Side-chain requirements of a minibinder against a DsbD N-terminal domain protein

The target is a thiol:disulfide interchange protein DsbD N-terminal domain-containing protein from unclassified Gammaproteobacteria. Its site combines adjacent phenylalanines, a largely nonpolar patch of strand and loop residues, several lysines and the end of the chain.

The target sequence, which may represent one domain, is: MKIYIFLISFFSIFCYGQIFEPNADIPEAHEAFKLSASYDEQSLSIKFDLAPNTYLYFQKIIMKGSEIKNLNPIFEATIKNKDDIFFGKVQIIDSSFKISITPNLEKKIILMFQGCFQNKVCYPAQKNNILIKYREKKISSVKISKISSKI

The starting 90-residue minibinder is: MDPYEKFLKVLEKFKDRFSNRNEDAYEFVEKLIDKVRKMKSSGKISPKTVFKFIYYNLQYAIDNDEFDLSEEEVEEIAQDFREVLDEIKQ

Backbone model:
């Protein structure tokens, strides 16, 4: 009795199961682009952790305060040129990065961004509130919360 | 029917909301319409991927307050696009 005949049939069943998972590697937007905040007394830093094979459009990263104020954004990022099938020649960020700002006592900043998974899918635009609390004119807490799209 | 024709009709309707009202918005939507036509003629990208890309561009612009739309107008626009996107999925 040859035991390997039984194993051959068993392996065929396992191989068949693997065919049904080719799309499991594309993360959802909240897994693709993870946000976190850190701060000192006067400065706020937003870190973007990018999943592998994802990128953001540099020109679509927008931060808005409640009034026209200079947030003085500083990008700690590697910016690359890409000939994108969607937008043509664009600038992207395809690795984890940080944006540092001076909120100037702003209590709410709107953060918007948009990105894609390499040549397969672009994600819906992402909109977030950055809610800043102050104690004695110094940053005391920061919270990031998602805002639903209007359409 | 050609799914691009249905989607382009909804885009043209949306563009026409800005006639004599908002020239920058009108021009923005004209550029999206031209992009749809170019992506169609290239043949390299499926209709579904083209329409999602354009729709997500509109979402971005509406969420960034680029269109000066009332809440009622936003609801009408969302309904128009939802209907065409649902039809195209079939």
């Amino acid at each position: 009795m040859k035991i390997y005949i039984f194993l051959i049939s068993f392996f065929s069943i396992f191989c068949y199961g693997q065919i049904f998972e080719p799309n499991a590697d594309i993360p959802e937007a909240h897994e693709a682009f993870k946000l976190s905040a850190s701060y000192d007394e006067q400065s706020l830093s937003i870190k973007f952790d990018l999943a592998p094979n994802t990128y953001l459009y540099f020109q679509k990263i927008i931060m808005k305060g409640s009034e026209i104020k200079n947030l003085n954004p500083i990008f700690e990022a590697t910016i690359k040129n890409k000939d994108d099938i969607f937008f043509g020649k664009v600038q992207i960020i395809d690795s984890s990065f940080k944006i540092s700002i001076t909120p100037n006592l702003e209590k709410k900043i709107i953060l918007m961004f948009q990105g894609c998974f390499q040549n397969k899918v672009c994600y819906p635009a992402q909109k977030n509130n950055i809610l800043i609390k102050y104690r004695e004119k110094k940053i005391s807490s920061v919270k990031i919360s998602k805002i639903s799209s209007k359409i | 029917m050609d799914p691009y024709e249905k989607f382009l009709k909804v885009l043209e309707k949306f563009k026409d909301r800005f006639s004599n009202r908002n020239e920058d918005a009108y021009e923005f939507v004209e550029k999206l319409i031209d992009k749809v036509r170019k992506m169609k003629s290239s043949g390299k990208i499926s209709p579904k991927t083209v329409f999602k890309f354009i729709y997500y561009n509109l979402q971005y612009a509406i969420d960034n307050d680029e269109f000066d739309l009332s809440e009622e107008e936003v609801e009408e626009i969302a309904q128009d696009f939802r209907e065409v996107l649902d039809e195209i999925k079939q």

All structures and binding effects described here are computed rather than measured. Each step is compared with the reference, the best design up to that point, and substitutions are carried forward only where stated.

The first step, N57I in binder helix 3, is predicted to bind much worse. Binder Asn57 hydrogen-bonds to target Lys60 and rests against target Phe87, whereas the variant cannot be placed reliably. A branched, nonpolar side chain may suit this partly polar spot poorly.

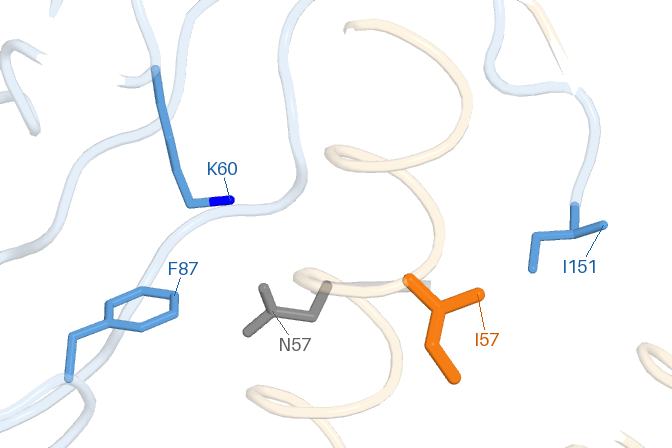
N57I overlaid on the reference pose near target Lys60 and Phe87, with the old side chain gray, the new one orange and target residues blue. Only one of the repeated predictions is pictured each time, with dashes for its possible hydrogen bonds; the text goes by what most predictions agree on, which may be fewer bonds.

F53Y, in the same helix, is predicted to be neutral. Both rings lie against target Phe86 and Phe87, and tyrosine also reaches target Cys122, apparently to no advantage.

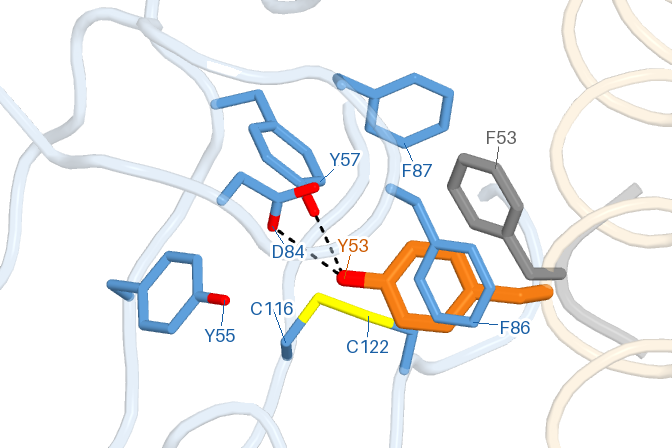
F53Y beside target Phe86, Phe87 and Cys122.

L58E is expected to hurt greatly. Leu58 of helix 3 only grazes target Ile151, so contacts do not explain why the variant lacks a dependable pose. A charge here may disturb the binder's own packing.

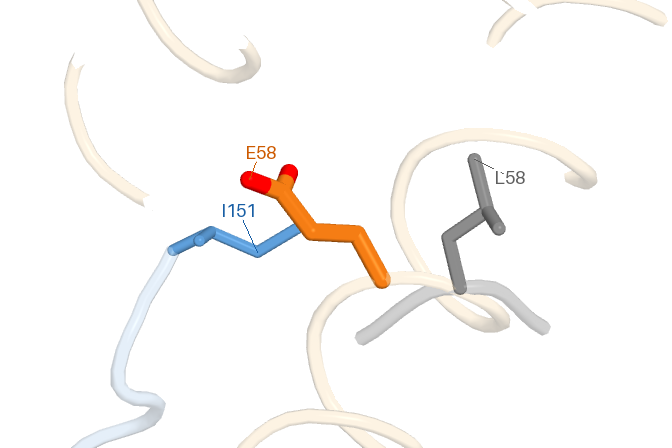
L58E overlaid on the reference pose near target Ile151.

With D63W, the design is predicted to bind worse. Asp63 of helix 3 hydrogen-bonds to target Ser149, to the backbone of target Lys150 and, through its own backbone, to target Lys127. The variant's placement is uncertain, but a bulky indole probably fits this polar network badly.

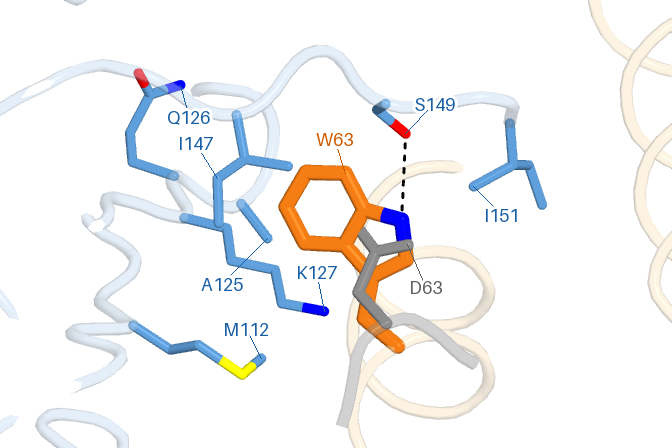
D63W among target Lys127, Ser149 and Ile151.

N57R is predicted to be deleterious. No convincing complex emerges to preserve the contacts of binder Asn57 with target Lys60 and Phe87. Arginine may be too long, and it would bring positive charge close to the lysine.

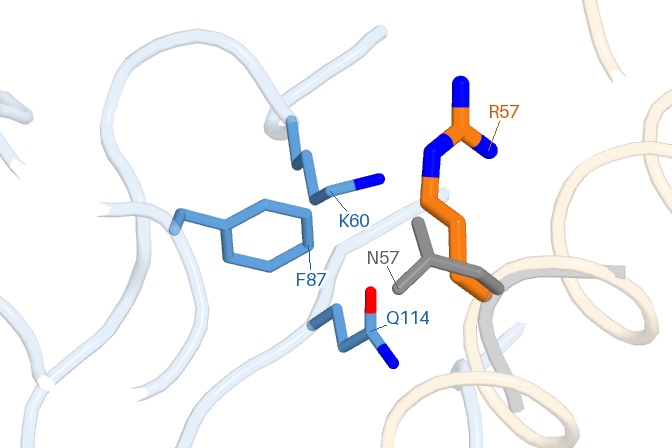
N57R overlaid on the reference pose near target Lys60, Phe87 and Gln114.

F53A is predicted to bind much better, and this design becomes the reference. Binder Ala53 keeps the contact with target Phe86 but gives up target Phe87. The pose shifts, and binder Gln59 now packs against target Ala125. Since phenylalanine and tyrosine fare alike, removing the ring plausibly lets helix 3 settle more favorably. In the new pose, binder Asn57 no longer bonds to target Lys60, so that bond appears dispensable.

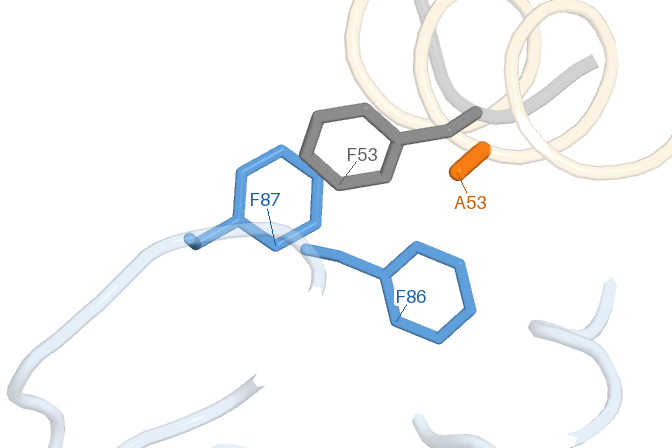
F53A beside target Phe86 and Phe87.

Together, Y56R and N57D are expected to hurt severely. In the reference, binder Tyr56 lies across target Cys122, Tyr123 and Pro124 and bonds through its backbone to target Gln114, while binder Asn57 touches target Phe87. The variant has no trustworthy pose. Charged groups may suit these surfaces poorly, although the two effects cannot be separated.

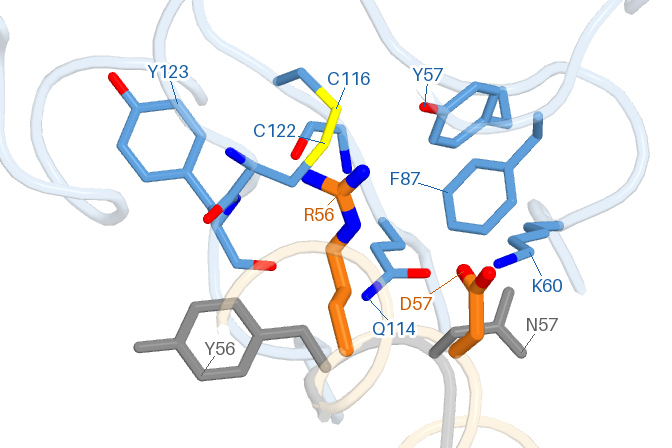
Y56R and N57D overlaid on the reference pose near target Lys60, Phe87, Gln114 and Cys122.

Y60L in helix 3 with V74I in helix 4 is predicted to make little difference. Binder Tyr60 bonds to the backbone of target Lys60 and packs against that residue and target Met112, Phe113, Gln114 and Ala125. Leucine loses the bond and the Gln114 contact but adds target Ile62, and binder Ile74 meets target Lys150 as valine does. Nearby changes may balance out: binder Asp63 gains a salt bridge to target Lys127, and binder Asn57 replaces Tyr56 in bonding to target Gln114.

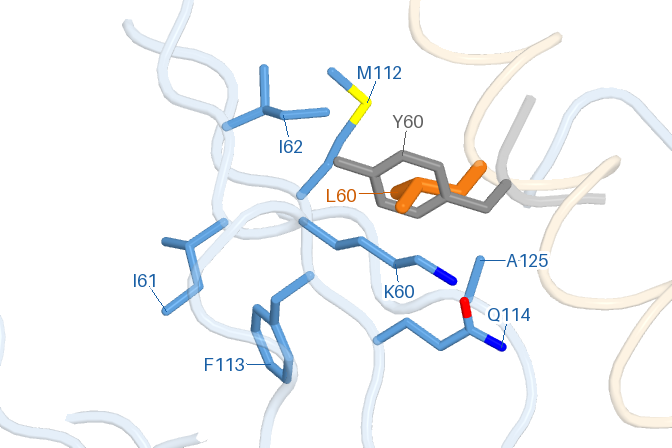
Y60L among target Lys60, Ile62, Met112, Phe113 and Ala125.

Y56Q is predicted to be strongly deleterious. Without the ring of binder Tyr56 against target Cys122, Tyr123 and Pro124, the binder finds no well-defined position. This single substitution suggests that the patch needs a broad aromatic face, which flexible, polar glutamine cannot supply.

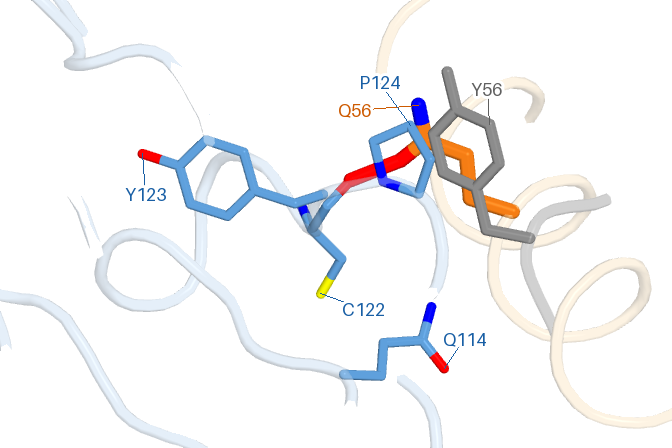
Y56Q near target Gln114, Cys122, Tyr123 and Pro124.

Combining Q59L and D63K gives a design predicted to bind much worse. Binder Gln59 bonds to the target backbone at Ala125 and Ile151, and binder Asp63 engages target Lys127, Ser149 and Lys150. The variant's geometry is unresolved. Leucine cannot form side-chain hydrogen bonds and lysine would face like charges, so either could be responsible.

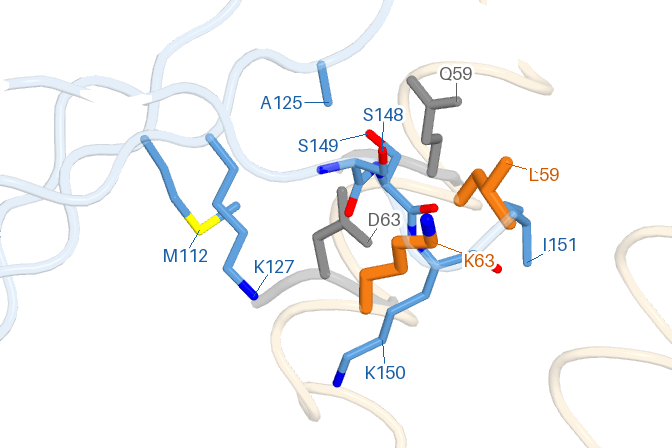
Q59L and D63K overlaid on the reference pose near target Ala125, Lys127, Lys150 and Ile151.

K35R in helix 2 with T49N in helix 3 is expected to help greatly, and both join F53A in the reference. Binder Lys35 only brushes target Phe86 and Phe87, whereas arginine bonds to the target backbone at Ile85 and Phe86 and lies against Phe87. Binder residue 49 leaves target Phe86 to bond to the backbone of target Lys120 and touch target Val121. Binder Ile45 and Ala53 also gain contacts with target Phe86 and Phe87, respectively. Guanidinium and amide groups are good partners for exposed backbone, but neither substitution can be credited alone.

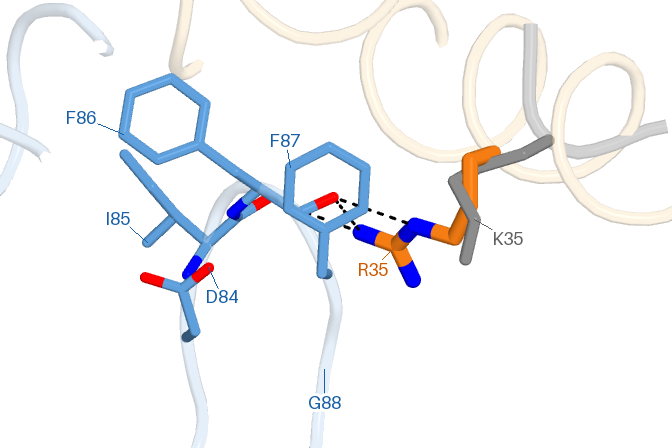
K35R beside target Ile85, Phe86 and Phe87.

The pair M39L and N57Q is predicted to bind worse. Met39 of helix 2 rests on target Phe86, which leucine scarcely reaches. Binder Gln57 retains the contact with target Phe87, and binder Lys44 gains one with target Ile85. Looser packing at position 39 could contribute, as could the longer amide at 57.

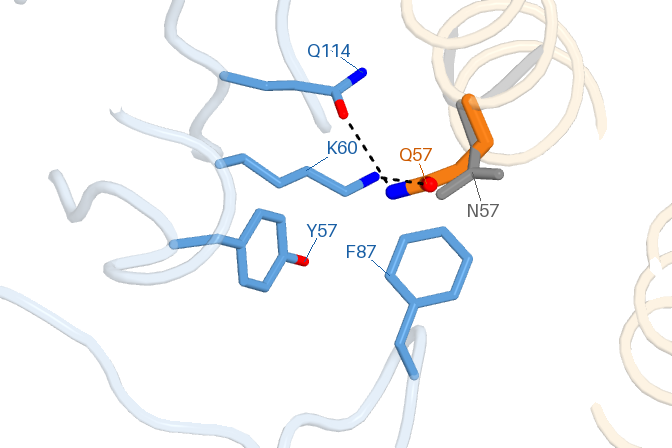
N57Q near target Tyr57, Lys60, Phe87 and Gln114.

Repeated on the current reference, L58E is again expected to hurt greatly. Binder Leu58 still has only marginal contact with target Ile151, and the variant again cannot be positioned with confidence, consistent with a role for leucine within the binder's fold.

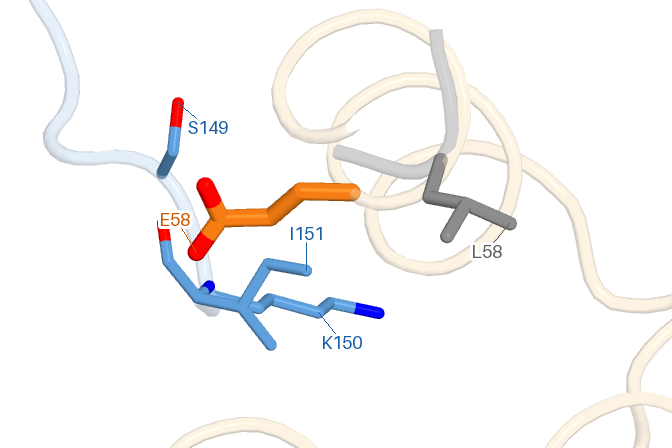
L58E overlaid on the reference pose near target Ser149, Lys150 and Ile151.

R35H with N49T is predicted to be strongly deleterious. Histidine packs against target Phe86 and Phe87 and keeps the bond to the Phe86 backbone, but loses the one to target Ile85. Threonine returns to target Phe86 from Lys120 and Val121, and binder Ala53 loses target Phe87. The lost backbone bonds probably matter, though their separate shares remain unknown.

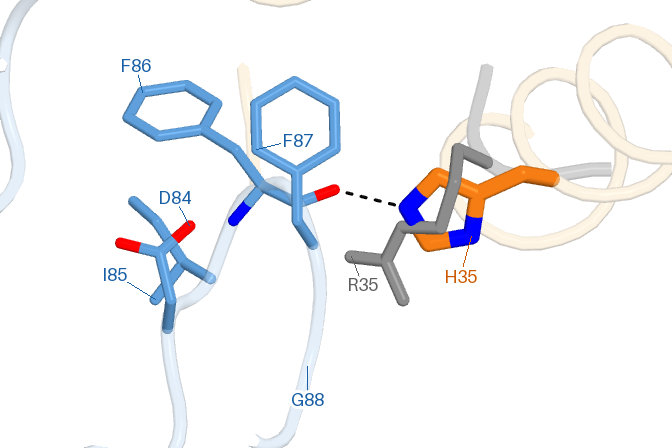
R35H beside target Ile85, Phe86 and Phe87.

Y60F is predicted to be neutral. Phenylalanine loses the bond to the target Lys60 backbone but preserves the packing and adds target Ile62. Bonds from binder Tyr55 to target Ile151 and from binder Asp63 to target Lys127 also disappear. As with leucine, nonpolar coverage seems to make the hydroxyl unnecessary.

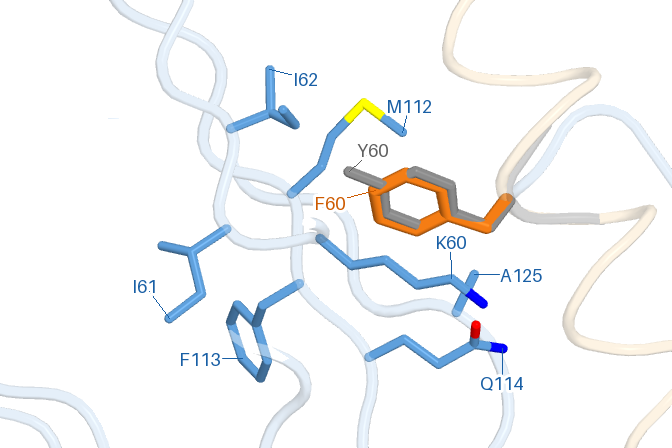
Y60F among target Lys60, Ile62, Met112, Gln114 and Ala125.

A design carrying A53N and A78L is predicted to bind much worse. Binder Ala53 sits against target Phe86, Phe87 and Cys122, and Ala78 of helix 4 against target Ile151. The variant yields no reliable arrangement, and crowding at either position is a possible cause.

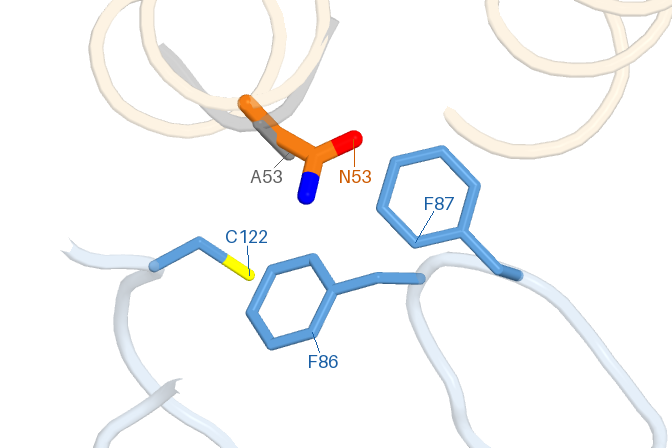
A53N overlaid on the reference pose near target Phe86, Phe87 and Cys122.

On its own, N57Q is expected to hurt, so it could account for the earlier loss alongside M39L. Both amides touch target Phe87, and the contacts do not explain the preference for asparagine.

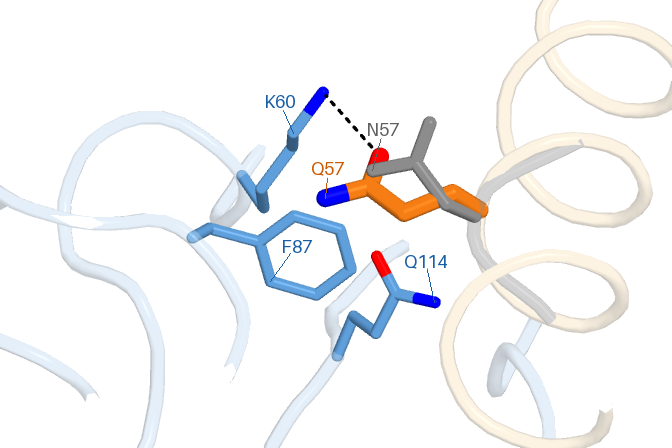
N57Q near target Lys60, Phe87 and Gln114.

The best design overall carries K35R, T49N and F53A, has a confidently modelled interface and is predicted to bind much better than the start: MDPYEKFLKVLEKFKDRFSNRNEDAYEFVEKLIDRVRKMKSSGKISPKNVFKAIYYNLQYAIDNDEFDLSEEEVEEIAQDFREVLDEIKQ

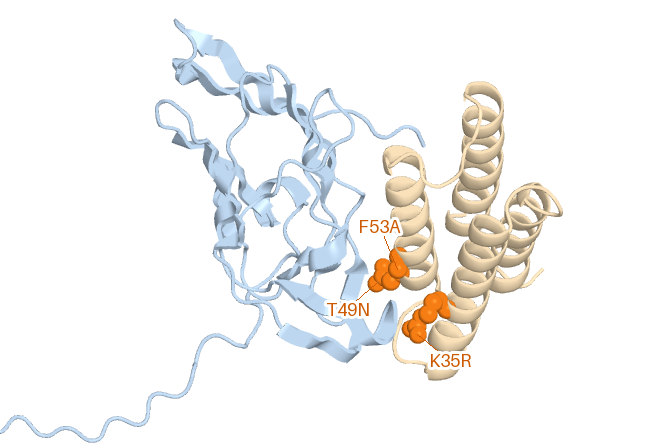
The final complex, with the target pale blue, the binder pale orange and side chains that differ from the start as orange spheres.

The predictions favor an interface carried by binder helix 3, with a small alanine at 53, an aromatic tyrosine at 56, asparagine at 57 and a sizeable hydrophobic side chain at 60, where tyrosine, phenylalanine and, alongside V74I, leucine fare alike. Around this core they favor hydrogen-bonding residues. Binder Arg35 and Asn49, supported as a pair, engage the target backbone at Ile85, Phe86 and Lys120, while binder Gln59 and Asp63 hold the target's terminal segment from Ser149 to Ile151.

The predictions disfavor an aromatic ring at binder position 53, glutamine at 56, isoleucine, arginine or glutamine at 57, and tryptophan at 63. Evidence against leucine at 59, lysine at 63 and leucine at 78 comes only from paired substitutions. Glutamate in place of binder Leu58 is strongly disfavored, even though that residue hardly meets the target.